# An antibody Fv against an XRE-family helix-turn-helix regulator

A surface rich in arginine and lysine, interspersed with small polar groups and exposed hydrophobic side chains, poses a mixed problem: a binder must balance charge and cover nonpolar patches without burying polar atoms unpartnered. Here that surface belongs to a Bacillales transcriptional regulator with an XRE-family helix-turn-helix domain.

Target sequence: MKAEEFGKYLRELRKKNNMTLRQLSLYSNVSHPYLSQLENGKKAIPSANVLKKISKGLKVSHELLMQKAGYIDTDTETEKRFNELINDPQTDLMFKDWDKMNEEQREEALQMLKFILYKGENDS

Starting Fv: VH: QVQLQQSGPEDVKPGASVKISCKASGYSFTTEPFEMNWVKQSPGKGLEWLAHINSDGDAEYNPSLKSRATLTVDKSSSTVYLELRSLTSEDSSVYYCARLGIHDDDGGFTYWGQGTTVTVSS VL: DIVMTQTPSSLPVSLGDQASISCRSSQSVVDSDGDNYLEWYLQKPGQSPKLLIYKASNRFSGVPDRFSGSGSGTDFTLKISRVEAEDLGIYYCFQGLEYPETFGAGTKLELK

This is the structural model for those sequences.
Amino acid sequence: MKAEEFGKYLRELRKKNNMTLRQLSLYSNVSHPYLSQLENGKKAIPSANVLKKISKGLKVSHELLMQKAGYIDTDTETEKRFNELINDPQTDLMFKDWDKMNEEQREEALQMLKFILYKGENDS
Amino acid sequence: QVQLQQSGPEDVKPGASVKISCKASGYSFTTEPFEMNWVKQSPGKGLEWLAHINSDGDAEYNPSLKSRATLTVDKSSSTVYLELRSLTSEDSSVYYCARLGIHDDDGGFTYWGQGTTVTVSS
Amino acid sequence: DIVMTQTPSSLPVSLGDQASISCRSSQSVVDSDGDNYLEWYLQKPGQSPKLLIYKASNRFSGVPDRFSGSGSGTDFTLKISRVEAEDLGIYYCFQGLEYPETFGAGTKLELK
């Protein structure tokens, strides 16, 4: 999803919740200048950690925002189980340093999570 | 009727630390989100925003503090604390806590504490 | 940092005068909703600051209608249509858009 489309989606979701930018900033602990520029499409797609903060502030699932931002695909049962795993509080630590990872490290982390999920299914 | 009550004046030596409290009444930190801000007023220099802390204990600091400050929150007592370390005479000021609105309030600092005077003298 | 420039630094008046205070920001204080995150505060002697105006033009609850705010983007004005004794003190503009949030240097409204 392009940054402009994500920004519009985010603004519509915030407006649906009857929240001002200052209120969203309050509930998410994300600066409201950043939120404003993000909604206007002037910022790149947020990191996973920032999306988690925003989702907490909007009281929507972290998975929904990751999905809309293009980080995950929920079309398969494997991806649904993967998404349940990344929304589990015990996996939050794995995504804590997402912003510090390069693209190769991020791909490796996602592959490790997918591998663990597939091994769990074949545990018989 | 939200009210903010700050701790009393502090007379300290250079290099010391001070911990200022700001207690909210008419509002519970356990039931409502909040953002508590700290504002410094030096003699003759006006107002300077220092920092804020939210109900989750997440804080943002003015770089001018140079990592000498720590904000903490005690939800059970509805109290926020500002600790300032390595004090110099330039830290002699009045320090205010100020609350940002939370529900239908999209204005700024709607409630202010009475101020805490910190005097740093040799 | 967004620098807030207030003029004048001191504004001597007679009671009943109109007063006008200017605030200019070094960059836009408009958010994605088109709101100006510009506030005006009054600090009377010996008191904490009090909110007068938010979002450039909205009077806070209990503020008399002789106070009005105007402007957008980077140029803002606070007007007092008929100054009363209780209006004397120091007026500060403030931007709440970007961290660090910043105040103007203040305008002292005082009797001639």

All structures and effects on binding are computed predictions, not measurements. Numbering is sequential along each chain and follows no antibody scheme. Each variant is built on, and compared with, the best design so far, called the reference.

## Light-chain CDR3 and heavy-chain CDR2

Light-chain Leu97→Lys, in CDR3, is predicted to diminish binding. Leucine grazes target His32 and Pro33, while lysine brushes only Pro33, and heavy-chain Asp106 loses its packing against target Thr20. An added positive charge may suit this basic site poorly.

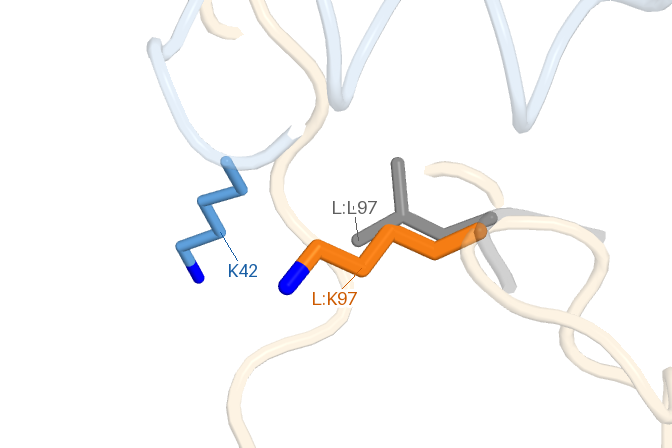
Light-chain Leu97→Lys near target Lys42, with the old binder overlaid on the new pose, the old side chain gray, the new one orange and the target blue. In every panel, a dashed line is a polar contact in that particular model; the text counts only contacts that most of the models share.

Light-chain Gly96→Ser, one position earlier, ranks worse. Glycine's backbone hydrogen bond to target His32 gives way to a serine hydrogen bond to target Arg22, which loses its backbone bond with heavy-chain Gly107. The new interaction apparently fails to repay those it displaces.

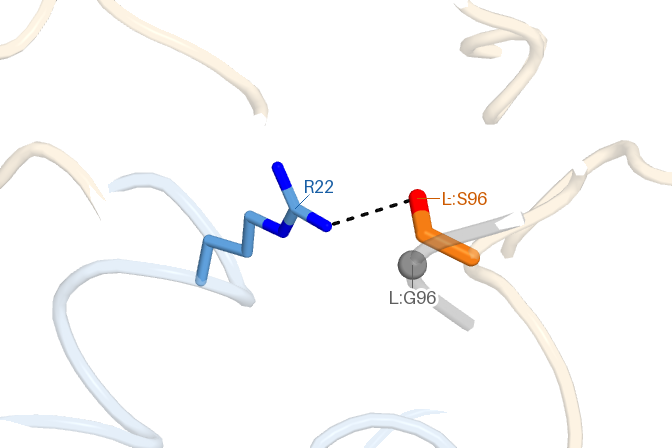
Light-chain Gly96→Ser beside target Arg22.

With heavy-chain Asn54→Thr, in CDR2, predicted binding is reduced. Asparagine rests against target Asn29, which the branched threonine scarcely reaches, and light-chain Ser32 stops packing against target Ser36. These losses seem to outweigh new hydrogen bonds from heavy-chain Ser55 to target Asn29 and from light-chain Tyr99 to target Ser31.

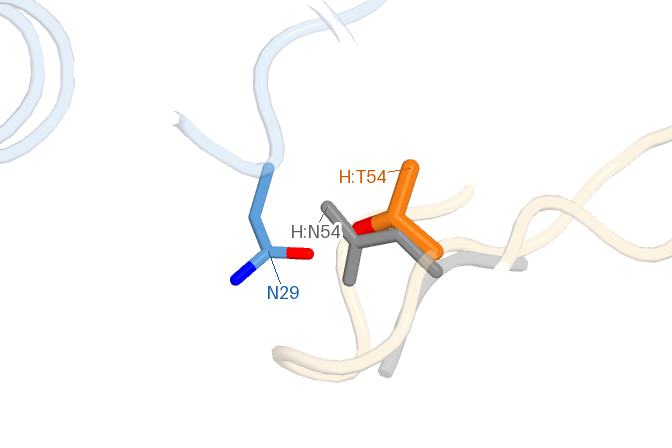
Heavy-chain Asn54→Thr at target Asn29, with the old binder overlaid on the new pose.

Light-chain Glu98→Ser/Tyr99→Phe, in CDR3, is computed to be unfavorable. Position 98 only skims target Pro33 with either residue. Tyrosine lies against target Ser31, whereas phenylalanine loses that contact and just brushes Pro33. The missing hydroxyl is a plausible cause, though neither replacement is isolated.

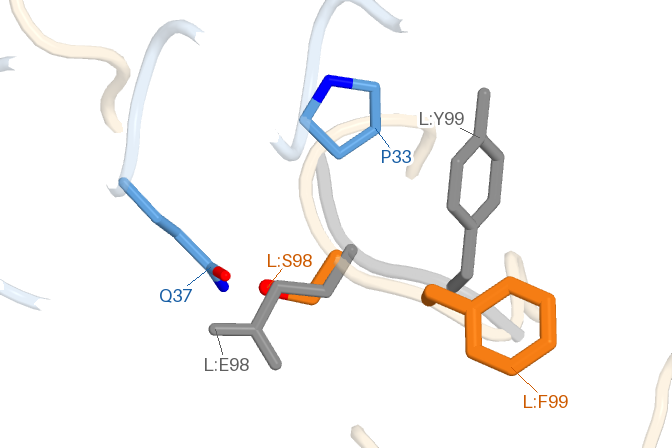
Light-chain Glu98→Ser/Tyr99→Phe near target Pro33 and Gln37, with the old binder overlaid on the new pose.

## Light-chain CDR1 and accompanying loops

Light-chain Ser32→Asn, in CDR1, ranks far worse. Serine makes backbone hydrogen bonds with target Arg11 and Ser36, nestles against Ser36 and hydrogen-bonds to target Glu39. With asparagine, the Fv cannot be placed reliably, so its contacts are unknown. The spot may be too tight even for a modestly larger polar group.

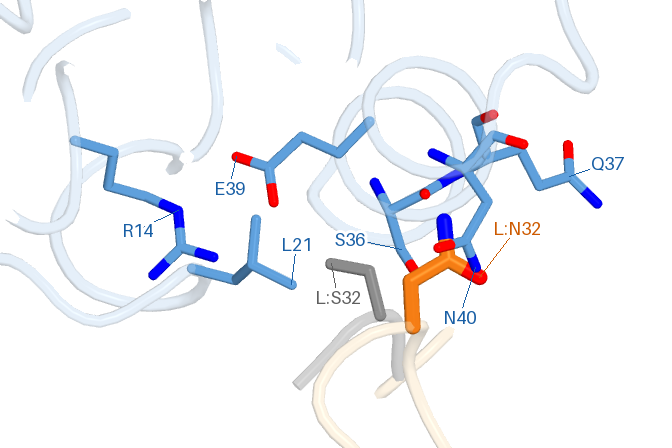
Light-chain Ser32→Asn overlaid on the reference pose, near target Arg14, Ser36 and Glu39.

Heavy-chain Ile102→Val with light-chain Asp31→Leu/Ser32→Val sharply reduces predicted binding. In the reference, the CDR3 isoleucine covers target Leu26 and makes a backbone hydrogen bond with target Gln23, while the aspartate lies against target Leu21. No dependable complex emerges for the variant. Valine cannot reproduce serine's side-chain hydrogen bonding, but any of these replacements could contribute.

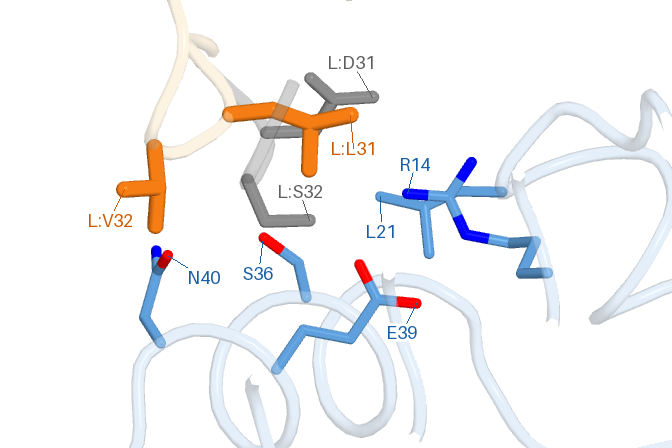
Light-chain Asp31→Leu/Ser32→Val overlaid on the reference pose, near target Leu21, Ser36 and Glu39.

Heavy-chain Asn54→Val/Asp104→Glu with light-chain Asp31→Ile is computed to be strongly unfavorable. The original residues meet target Asn29, Gln23 (faintly, from CDR3) and Leu21, respectively, and the variant's binding mode is uncertain. Branched hydrophobic side chains may fit poorly where the asparagine and the light-chain aspartate sat, although the effects cannot be separated.

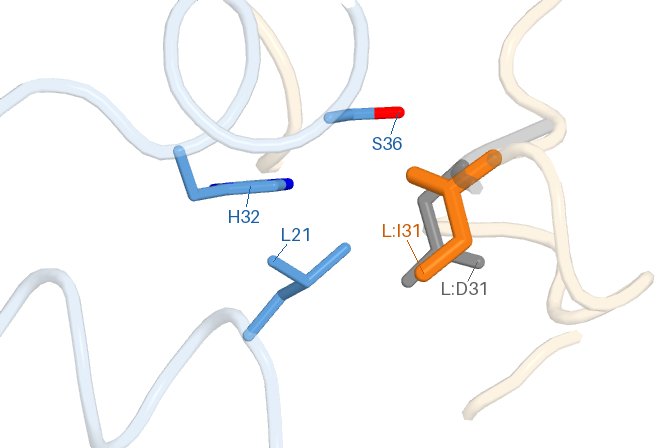
Light-chain Asp31→Ile overlaid on the reference pose, near target Leu21, His32 and Ser36.

Light-chain Asp33→Asn/Tyr37→Phe/Glu98→Asn is predicted to diminish binding greatly, and gives no trustworthy arrangement. In CDR1, the aspartate forms salt bridges with target Arg11, Arg14 and Lys15, despite the like charge of target Glu39 nearby. The tyrosine leans on target Arg22 and His32, while the CDR3 glutamate is peripheral. Removing the basic cluster's counter-charge is the likeliest explanation, though it is not tested alone.

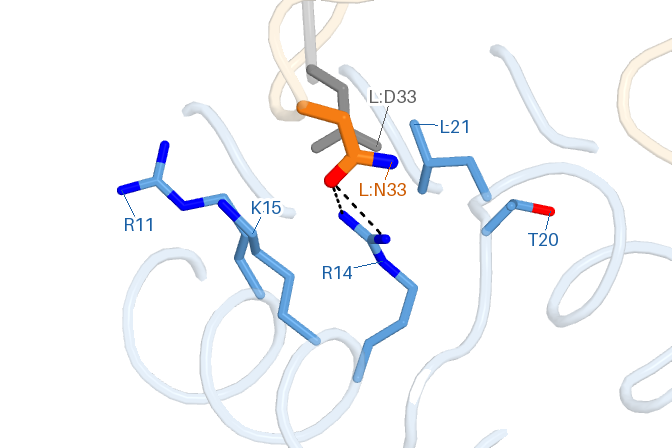
Light-chain Asp33→Asn with target Arg11, Arg14 and Lys15.

For light-chain Ser32→Leu/Tyr99→Ile, predicted binding is greatly reduced, and the complex is too uncertain to interpret. Leucine has no hydroxyl to offer target Glu39, and isoleucine removes the ring that lay against target Ser31. Both losses may matter.

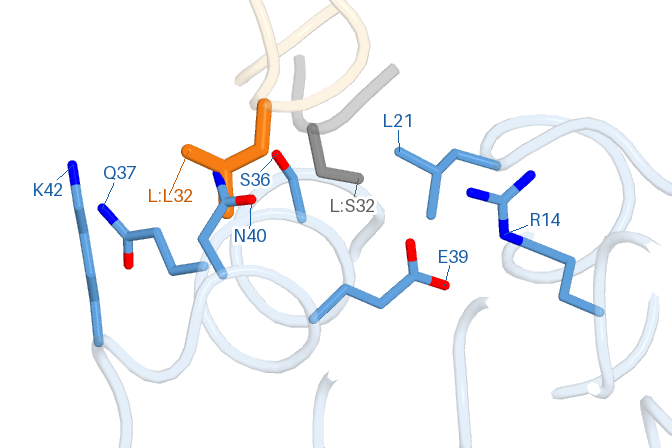
Light-chain Ser32→Leu overlaid on the reference pose, near target Ser36, Glu39 and Asn40.

Light-chain Ser32→Phe alone also ranks far worse. Serine's hydrogen-bonded fit against target Ser36 and Glu39 gives way to a structure with no reliable placement. Every replacement tried here is larger than serine, which suggests a size limit, a need for the hydroxyl, or both.

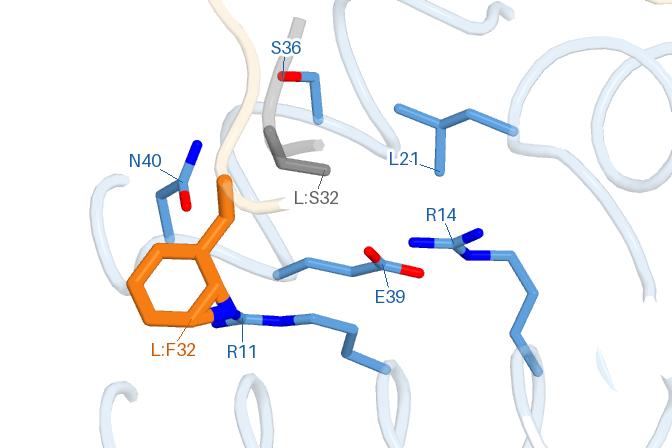
Light-chain Ser32→Phe among target Arg11, Arg14, Ser36 and Glu39.

## The loops facing target Arg22 through Pro33

Light-chain Glu101→Tyr, in CDR3, is predicted to boost binding, and this variant becomes the reference. Glutamate has no persistent target contact, and tyrosine only grazes target Pro33. Aromatic rings pair well with proline, but so faint a contact does not fully explain the gain.

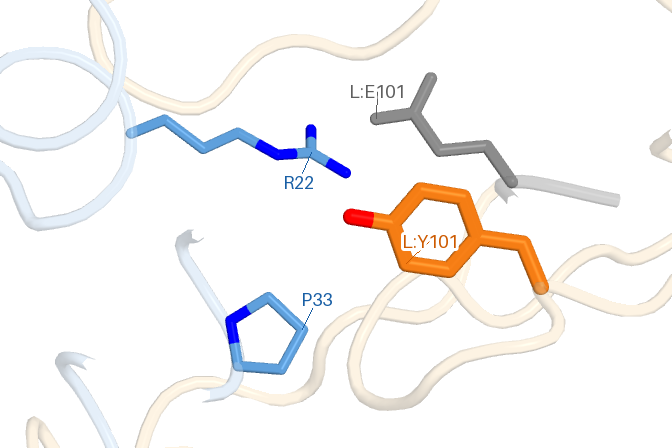
Light-chain Glu101→Tyr with target Arg22 and Pro33.

Heavy-chain Asp105→Pro, in CDR3, leaves predicted binding essentially unchanged. Proline settles against target Gln23, where aspartate had no lasting contact. That packing seems to bring little net benefit, and the reference keeps its aspartate.

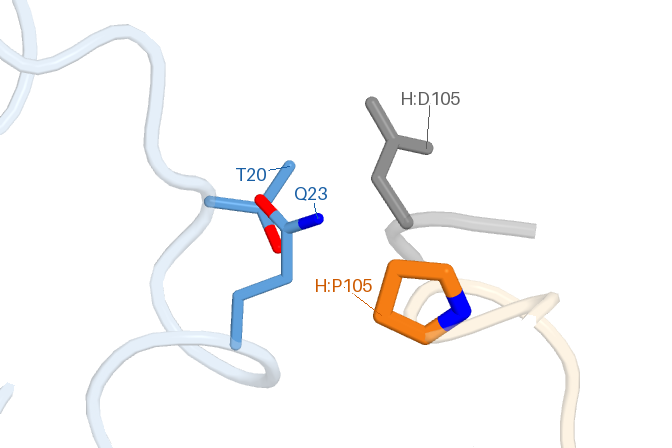
Heavy-chain Asp105→Pro near target Thr20 and Gln23.

Heavy-chain Gly107→Glu with light-chain Tyr99→Glu, one in each CDR3, ranks worse. The glycine's backbone hydrogen bond to target Arg22 disappears, and its replacement forms no salt bridge. The tyrosine, which in the current reference covers target Ser31 and Pro33, yields to a glutamate that hardly reaches either. Negative charge alone appears insufficient, even against a basic target.

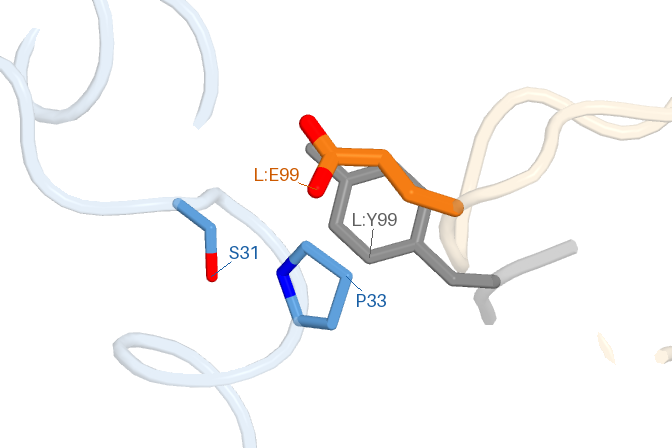
Light-chain Tyr99→Glu beside target Ser31 and Pro33.

Heavy-chain Glu35→Trp/Leu100→Arg/Asp105→Pro is computed to be favorable, and all three replacements enter the reference. In CDR1, glutamate merely skimmed target Leu26. Tryptophan spreads across target Leu26, Asn29, Val30 and Ser31 and hydrogen-bonds to the backbone of target Ser25, a good match for a broad ring bearing an NH donor. In CDR3, proline now lies against target Arg22, Gln23 and Leu26, while arginine retains leucine's packing against Arg22 but brings like charges together.

Elsewhere, target Arg22 loses its salt bridge with light-chain Glu39 and its backbone bond with heavy-chain Gly107, and heavy-chain Ser55 loses a backbone bond with target Asn29. Since proline alone is neutral, tryptophan plausibly offsets these costs, but its share cannot be separated from arginine's or from a combined effect.

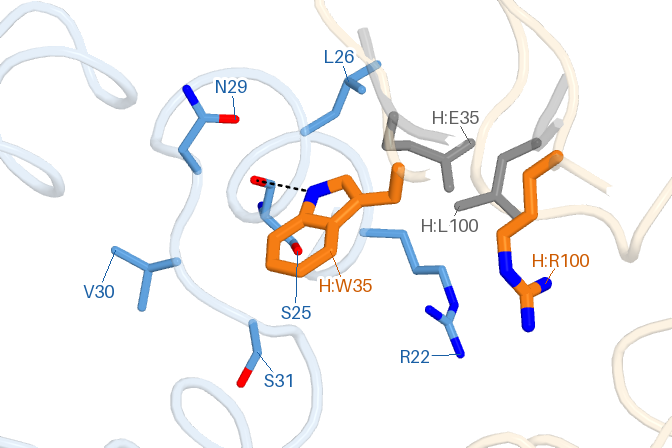
Heavy-chain Glu35→Trp/Leu100→Arg with target Arg22, Ser25, Leu26, Asn29, Val30 and Ser31.

## The light chain around target His32

Light-chain Asp31→Pro/Tyr99→His reduces predicted binding. Proline gives up aspartate's packing against target Leu21 and only brushes target Ser36, while histidine keeps target Pro33 but loses Ser31. Light-chain Ser32 also loses its backbone bonds with target Arg11 and Ser36, perhaps because proline constrains the loop, and heavy-chain Asp56 loses a salt bridge with target Lys53. New hydrogen bonds to target Ser25, Ser31 and His32 apparently do not compensate.

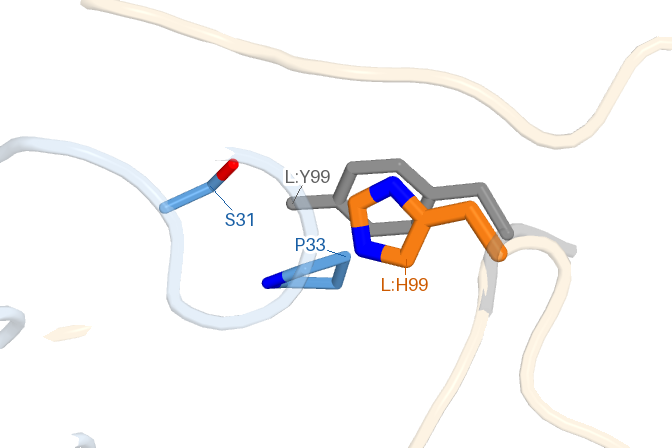
Light-chain Tyr99→His beside target Ser31 and Pro33.

With light-chain Tyr37→Glu/Leu97→Ala, predicted binding is improved, and both replacements are kept. Glutamate turns tyrosine's packing against target Arg22 into a salt bridge while staying against target His32. Alanine retains only a glancing contact with target Pro33, shedding leucine's with His32 and Ser36, and light-chain Asp31 gains packing against His32. Giving target Arg22 an acidic partner again may help, especially with heavy-chain Arg100 close by, though alanine could also contribute.

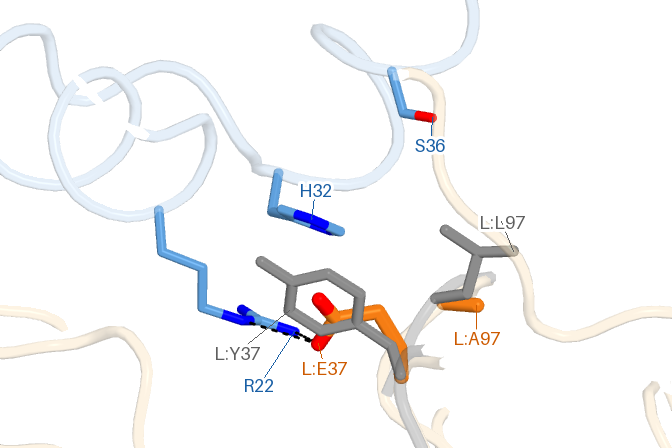
Light-chain Tyr37→Glu/Leu97→Ala with target Arg22, His32 and Ser36.

## The whole interface

The best design carries heavy-chain Glu35→Trp/Leu100→Arg/Asp105→Pro and light-chain Tyr37→Glu/Leu97→Ala/Glu101→Tyr. It ranks far better than the start, and its interface is predicted with confidence.

Final Fv: VH: QVQLQQSGPEDVKPGASVKISCKASGYSFTTEPFWMNWVKQSPGKGLEWLAHINSDGDAEYNPSLKSRATLTVDKSSSTVYLELRSLTSEDSSVYYCARRGIHDPDGGFTYWGQGTTVTVSS VL: DIVMTQTPSSLPVSLGDQASISCRSSQSVVDSDGDNELEWYLQKPGQSPKLLIYKASNRFSGVPDRFSGSGSGTDFTLKISRVEAEDLGIYYCFQGAEYPYTFGAGTKLELK

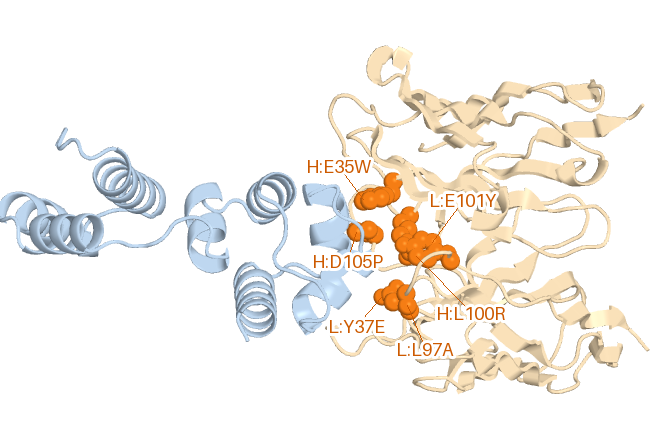
The final complex, with the target pale blue, the binder pale orange and side chains that differ from the start as orange spheres.

In light-chain CDR1, the predictions favor a small, precise polar anchor: Ser32 against target Ser36 and Glu39, flanked by Asp31 on target Leu21 and His32 and by Asp33 bridging to target Arg14 and Lys15. They also favor an acid that reaches target Arg22, as light-chain Glu37 does.

Nearby, they favor rings: heavy-chain Trp35 across target Leu26 and Asn29 through Ser31, light-chain Tyr99 on target Ser31 and Pro33, and light-chain Tyr101 on target Pro33. Of the retained replacements, only Tyr101 improves predicted binding in isolation; the others are supported as combinations. Heavy-chain CDR2 adds a polar edge, with Asn54 on target Asn29 and Asp56 and Asp58 paired with target Lys53.

The predictions argue most strongly against enlarging light-chain Ser32. They also disfavor serine at light-chain 96, lysine at light-chain 97 and threonine at heavy-chain 54, along with combinations that replace light-chain Asp31, Asp33 or Tyr99 or that add acids without a salt-bridge partner.